Designing a minibinder against a bacterial DUF5615 domain

A tyrosine on a beta strand near the end of the chain was the landmark of this site on a bacterial DUF5615 domain-containing protein. Nearby lay a helix bearing another tyrosine and several charged residues. All structures and outcomes here were computed, and none was tested by experiment.

Target sequence: MLPLLIDENLNHQILRGLRLRLPALDYIVAQNATLRGAADETVLEWAAEHGRILVTHDVNTVPRHAYDRVRADQPMPGVVLVPGNLGVGLAISELATLIECSTTAECVNQVFYLPI

Starting binder, 93 residues: QNYHMAVTENDGGVFISINSKEATEEVAKEILKDVKEILKDKVSEEKLKKVEEELKKALEEMIKKGRIRVNIYQEPGKPEVIHYLGGKVVKIN

Backbone model:
């Protein structure tokens, strides 16, 4: 089960549906980790420190910060980009498949843009 | 056409994400054409040739595996990054 960090602004319907589909989901919500309102760099640093894969809607800003870490050979456990216009059902399906079919090692340095 | 390309831009950088379950030479040629068009005004001609060479190598490898998944990130003043299926990251200085 991939260890996730759920970005503050991820659509609650996606997380709810994901929890129902995967009862053993391993996740932390950013606002519960004192990351409320934190910049993308800070969120990514926290995710790296705790070995978690970031799930976010911030498709226009997070890729730069993720690849800054990759270029600098800094830890980057992975990012999953969920476009805001992706349907909730498809987003749940895509996330569940990624979580069930991937290892943490396979996600290192990866930026996934859904759907995959 | 059985591939999906997403392009996002911020602060002068361009993120290109490509996914295709069809991994043929025909799809790869279309991907190369589309990436060239996006990047032609973003990088020098010399850099564009280097990016094309590395992307072609990556696509040939992905065709053998039967799936195309590749990201390209371009930002002025920094090495371009090509990141593709199998976890390979290529930095182009």
């Amino acid at each position: 089960m991939l260890p996730l960090l759920i970005d503050e602004n991820l659509n609650h319907q996606i997380l709810r549906g994901l929890r129902l589909r995967l009862p053993a989901l391993d996740y932390i919500v950013a606002q519960n980790a004192t990351l409320r309102g934190a910049a993308d760099e800070t969120v990514l640093e926290w995710a790296a420190e705790h070995g978690r894969i970031l799930v976010t809607h911030d498709v226009n800003t997070v890729p730069r910060h993720a690849y800054d870490r990759v270029r600098a050979d800094q830890p980057m456990p992975g990012v999953v980009l969920v476009p805001g216009n992706l349907g909730v059902g498809l987003a749940i399906s895509e996330l569940a498949t990624l979580i069930e079919c991937s290892t943490t090692a396979e996600c290192v340095n990866q930026v996934f843009y859904l759907p995959i | 056409q059985n591939y999906h390309m997403a392009v996002t831009e911020n602060d002068g950088g361009v993120f290109i994400s490509i996914n295709s379950k069809e991994a043929t030479e025909e799809v790869a040629k279309e991907i190369l054409k589309d990436v060239k068009e996006i990047l032609k005004d973003k990088v020098s001609e010399e850099k564009l040739k280097k990016v094309e060479e590395e992307l072609k190598k990556a696509l040939e490898e992905m065709i053998k595996k039967g799936r195309i998944r590749v990201n390209i990130y371009q930002e002025p003043g920094k090495p371009e990054v090509i990141h593709y299926l199998g976890g390979k990251v290529v930095k182009i200085n």

The binder met the target with a five-stranded sheet and its loops. Its A6, F15 and S17 gathered around the landmark, target Y113, while its E75 and K78 faced the helix around target Y67. Each design made one or more swaps in the current lead, initially this starting binder.

The predicted verdict on T8W was reduced binding. On the first strand, threonine had hydrogen-bonded to the backbone of target V59. Tryptophan instead lay against target V59, N60 and Y113 and hydrogen-bonded to Y113. The added contact did not pay, perhaps because the ring was too bulky.

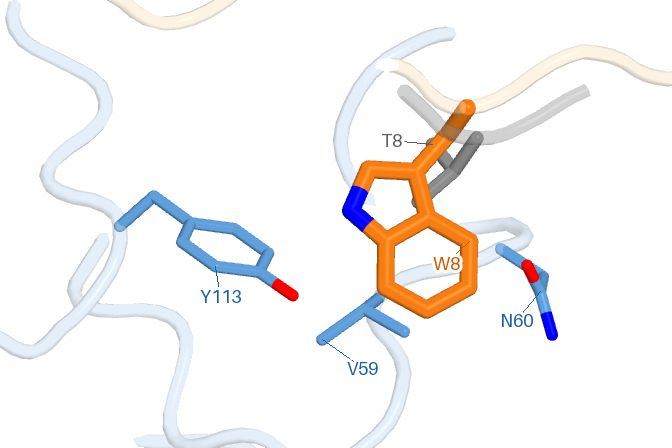
T8W beside target V59, N60 and Y113, with the old side chain gray, the new one orange and target residues blue. Throughout, dashed lines are the polar contacts of just the one model drawn; the text counts only contacts that most of the models share.

With Y73F and E75R together, the modelled interaction suffered badly. Y73, on the third strand, had rested on target R64, Y67 and R71, and loop residue E75 had formed a salt bridge with R71. The variant had no reliable placement, and neither swap could be blamed separately.

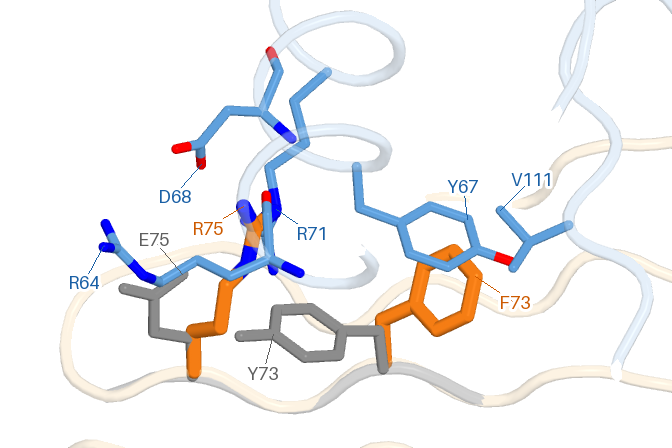
Y73F and E75R laid onto the earlier pose, near target R64, Y67, D68 and R71.

The H4R and N10S swaps enhanced predicted affinity, and this design became the current lead. Both sat on the first strand. Histidine had only grazed target P115, whereas the longer arginine lay against it and hydrogen-bonded to its backbone. Serine kept asparagine's bond to the target N60 backbone and added packing there. Either swap might have supplied the gain.

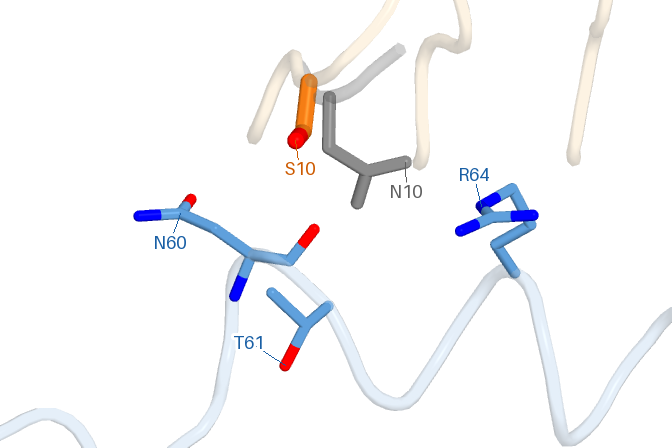
N10S beside target N60, T61 and R64.

K78W was scored as a probable weaker binder. The loop lysine had formed a salt bridge with target D68 and touched R71, despite their like charges. Tryptophan made no lasting contact, and binder F15 lost target Y113. New contacts elsewhere, including a salt bridge from binder E80 to target R71, apparently did not compensate.

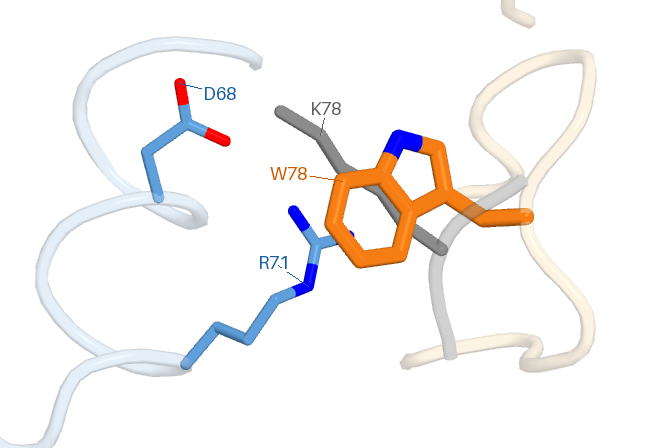
K78W with target D68 and R71.

Applied alone to the current lead, E75R strongly disfavored predicted binding. Glutamate had touched target R64 and paired with R71, though it also sat near the acidic D68. Arginine found no stable partner, and the binder shifted position. The two target arginines probably made this a poor place for positive charge.

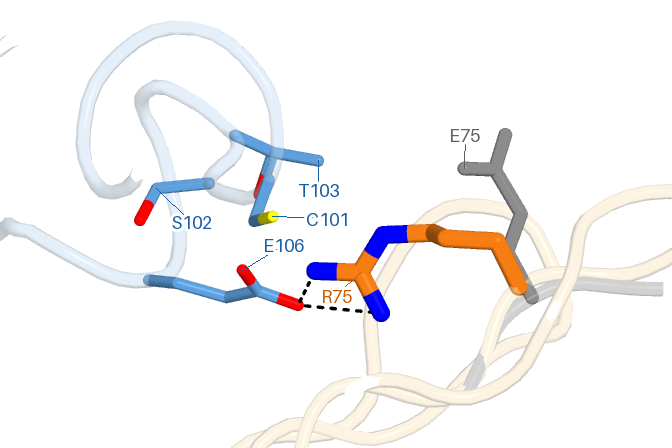
E75R, with the old binder laid onto the new pose, and target C101, S102, T103 and E106.

For F15I with E75K, the computed verdict was greatly reduced binding. F15, on the second strand, had nestled among target P63, Y67, L81, V111 and Y113. The design removed that ring and again reversed the charge at binder position 75. No dependable pose emerged, so the effect of isoleucine itself remained unknown.

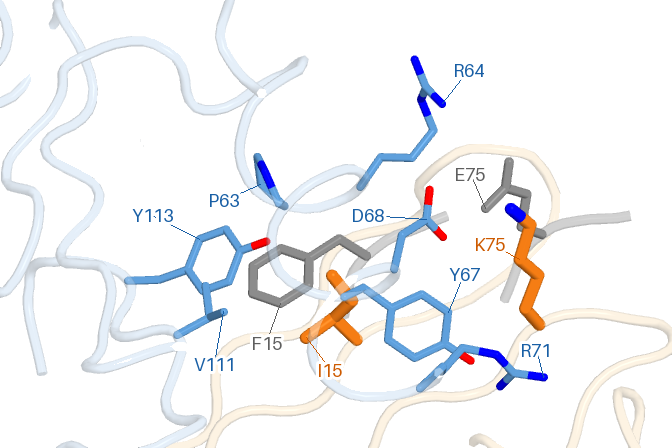
F15I and E75K with target P63, R64, Y67, R71, V111 and Y113.

The predicted interaction suffered heavily in the S17E variant. This second-strand serine had just brushed target Y113. Glutamate reached target F112 and Y113 and bonded to the Y113 backbone, but binder R4, T8 and N19 lost contacts with target P115, V59 and I116, respectively. Accommodating the longer, charged side chain seemed to disturb its neighbors.

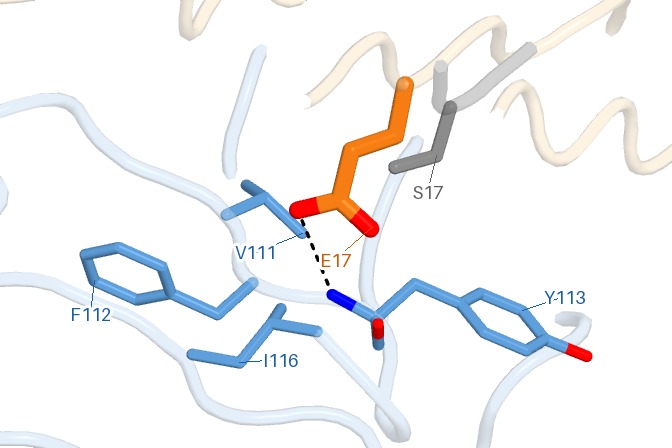
S17E beside target V111, F112, Y113 and I116.

Together, A6M and S10A sharply reduced modelled affinity. Methionine touched target Y113, as alanine had. A10 still met target N60 but, lacking a hydroxyl, lost the backbone hydrogen bond, and binder T8 lost its bond to target V59. Crowding, lost bonds or both could have been responsible.

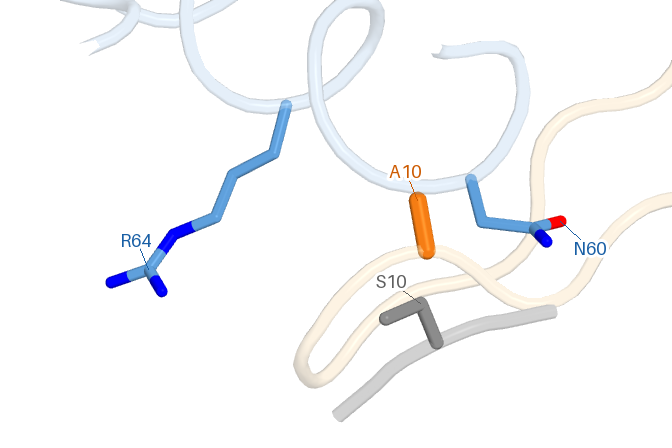
S10A beside target N60 and R64.

A6E came out as a likely poorer binder in the prediction. Glutamate also rested on target Y113, while the distant binder K91 lost a bond to the target V70 backbone. The contacts explained little, though an acid gains no charged partner from an aromatic ring.

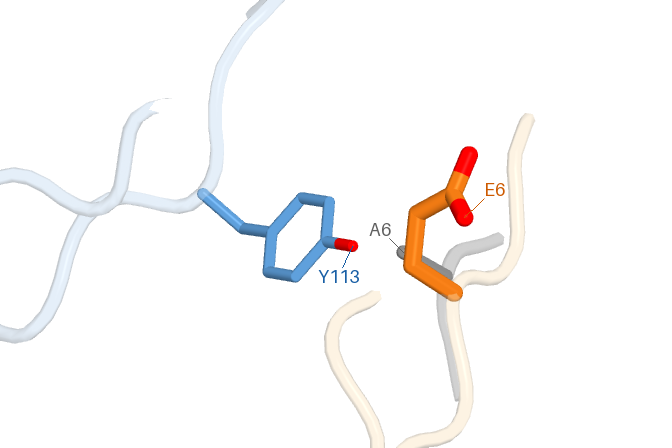
A6E beside target Y113.

In the current lead, R4E strongly disfavored computed binding. Arginine's packing and backbone bond at target P115 vanished, and binder N19 lost target I116. Glutamate cannot donate a hydrogen bond to a carbonyl, and it may also have been repelled by the target's nearby C-terminal carboxylate.

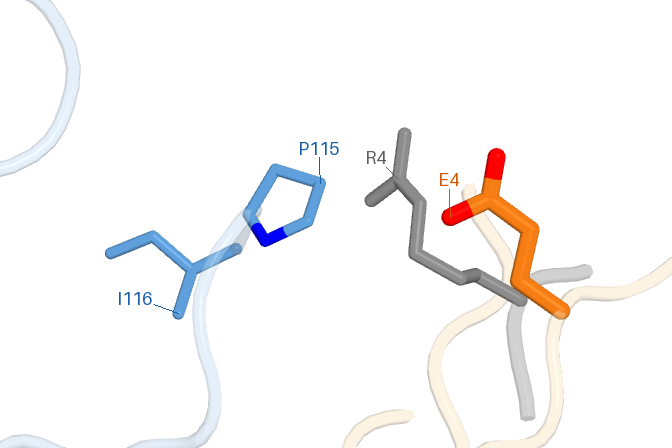
R4E with target P115 and I116.

The verdict on T8P, Y73E, K78V and G87N was much weaker predicted binding, with no trustworthy pose. The design put proline into a strand, removed a ring from the target helix, gave up the lysine paired with target D68, and enlarged a glycine near target Q110. Their effects could not be separated.

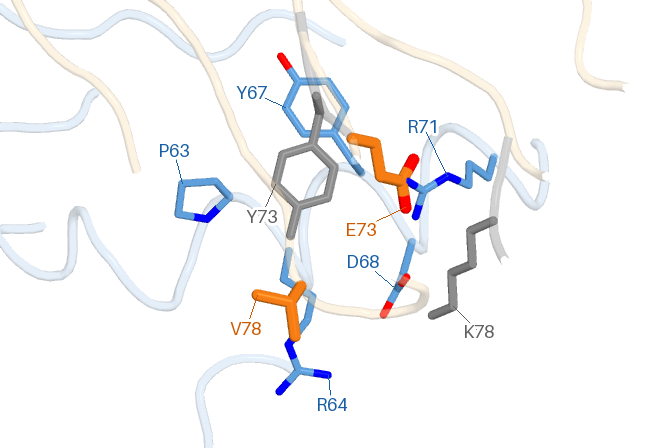
Y73E and K78V laid onto the earlier pose, near target R64, Y67, D68 and R71.

With F15W, Y73L, H83S and K91Y, the modelled interaction deteriorated greatly. W15 lost target Y67, while L73 kept only Y67 of tyrosine's partners. S83 added contacts with target Y67 and Q110, but Y91 could not replace lysine's salt bridge to target D73. Poorer coverage of the helix was one plausible cause.

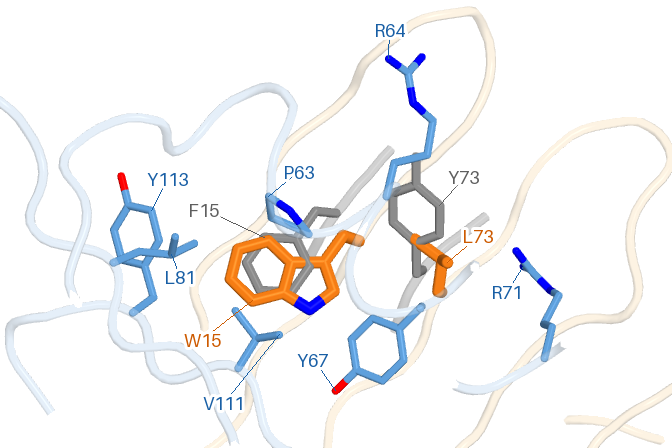
F15W and Y73L among target P63, R64, Y67, R71, L81 and Y113.

The H83D swap raised predicted affinity and was carried forward into the current lead. On the fourth strand, histidine had touched target N109 and Q110 and bonded to the N109 backbone. Aspartate instead hydrogen-bonded to target Y67, Q110 and the V111 backbone. A compact acceptor appeared to suit this cluster of donors.

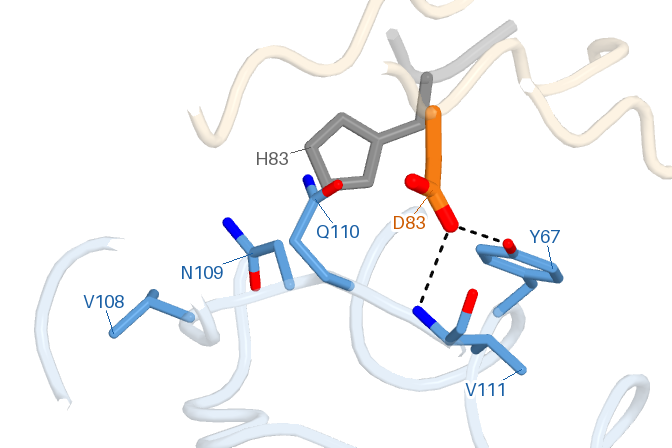
H83D beside target Y67, N109, Q110 and V111.

The design combining F15Y, R69E, N71V and Y84F was predicted to bind far worse and had no convincing placement. On the third strand, R69 had bonded to target Q110 and V111 and leaned on F112, while N71 had bonded to target Y67 and V111. Losing that network might have mattered, but the added hydroxyl at position 15 and the removed one at 84 were confounded with it.

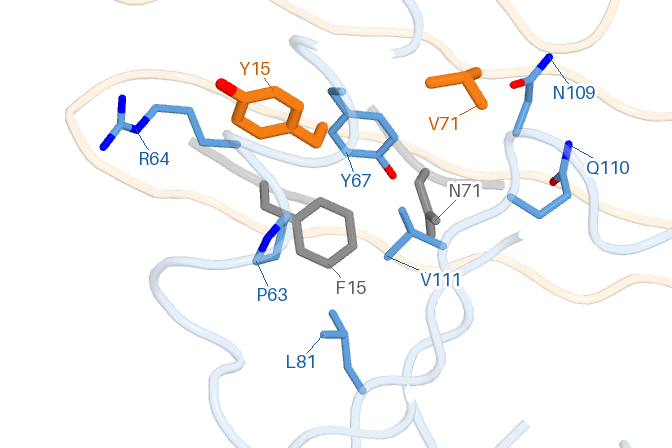
F15Y and N71V with target P63, Y67, L81, Q110 and V111.

Added together, T8I, Q74Y, P79A and E80L favored predicted binding, and all four joined the current lead. Isoleucine traded threonine's hydrogen bond for packing on target V59, N60 and Y113, the residues tryptophan had met, but with less bulk. Binder positions 74 and 80 made no persistent contact before or after, and A79 kept proline's backbone bond to target R71. Binder Y84 also gained a backbone bond to target Q110. No single swap could be credited.

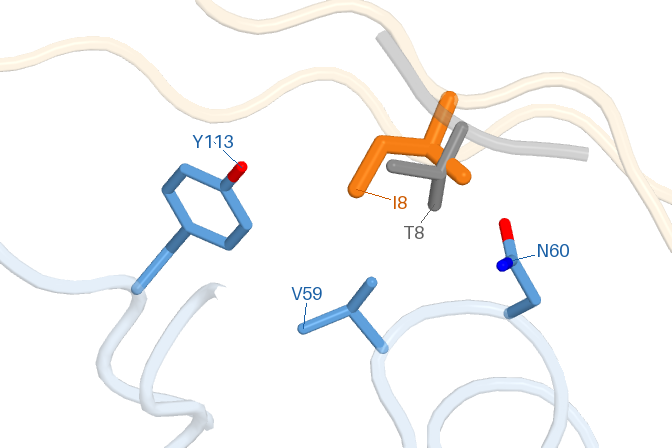
T8I beside target V59, N60 and Y113.

For R67H, the computed verdict was a large loss of binding. The loop arginine had only skimmed target I116, and histidine held no contact. Yet binder R69 lost its bond to target Q110, and binder D83 lost those to target Y67 and V111. The effect was probably indirect, since the local change was too small to explain it.

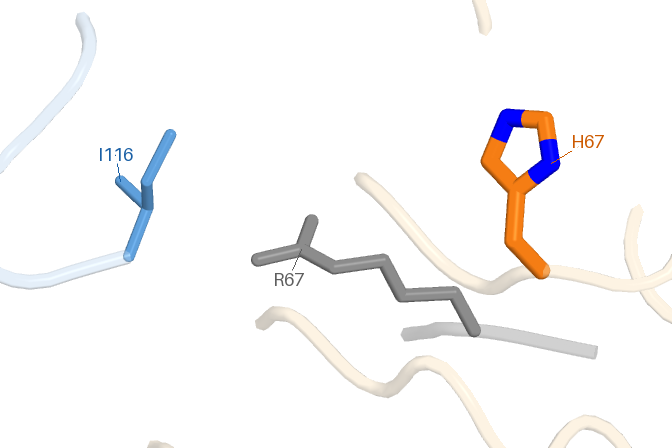
R67H with target I116.

The predicted interaction suffered severely with F15Y and Y84D. Y15 kept target P63, Y67 and L81 but lost V111 and Y113, perhaps because its hydroxyl fitted the nonpolar patch poorly. D84 lost the backbone bond to target Q110, and binder R69 lost target Q110 and F112. Either swap could have contributed.

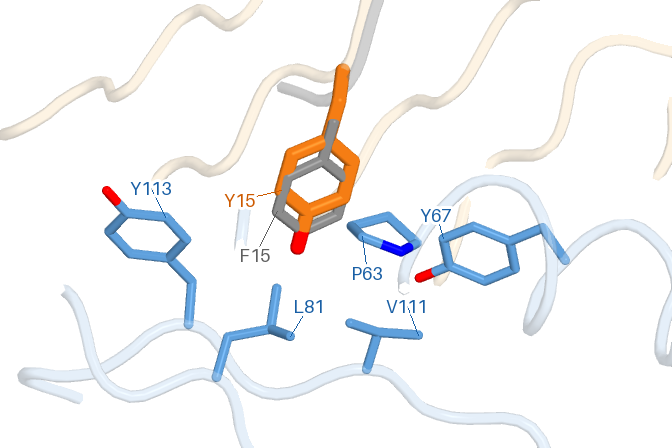
F15Y among target P63, Y67, L81, V111 and Y113.

The N71H, Y73A, K78R and K88E swaps greatly lowered modelled affinity. H71 retained asparagine's hydrogen bonds, and R78 retained the salt bridge to target D68. However, A73 lost target P63 and R64, E88 lost a backbone bond to target Q110, and binder E75 no longer paired with target R71. A looser hold on the helix may have contributed.

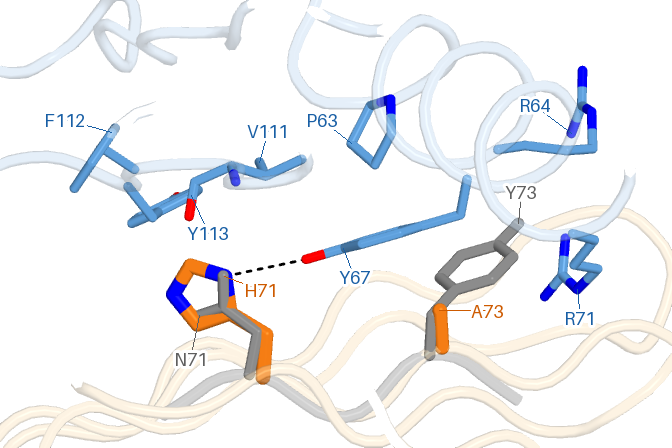
N71H and Y73A near target P63, R64, Y67, R71, V111 and F112.

The best design overall carried H4R, T8I, N10S, Q74Y, P79A, E80L and H83D. It was predicted to bind far better than the starting binder, with a confidently modelled interface.

Final sequence: QNYRMAVIESDGGVFISINSKEATEEVAKEILKDVKEILKDKVSEEKLKKVEEELKKALEEMIKKGRIRVNIYYEPGKALVIDYLGGKVVKIN

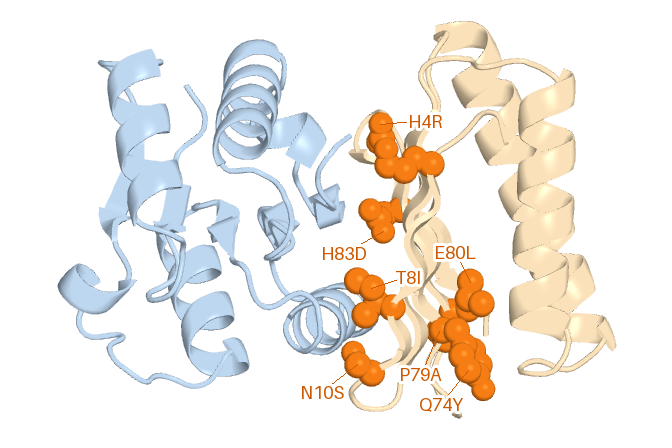
The final complex, with the target pale blue, the binder pale orange and side chains that differ from the start as orange spheres.

Overall, the predictions favored covering the nonpolar patch around target Y67 and Y113 with binder F15, Y73 and a medium-sized hydrophobe such as I8, although much of that evidence came from combined swaps. Small residues suited binder positions 6 and 17. Polar groups held the edges: binder R4 at target P115, S10 at target N60, and R69, N71 and especially D83 around target Y67, Q110 and V111. The target helix favored an acid at binder position 75 for its R71 and a base at 78 for its D68, while binder K91 paired with target D73.

The swaps to avoid, by these predictions, were acids at binder positions 4, 6 and 17, positive charge at 75, tryptophan at 8 or 78, and histidine in place of R67, a residue that seemed to matter despite its slight contact.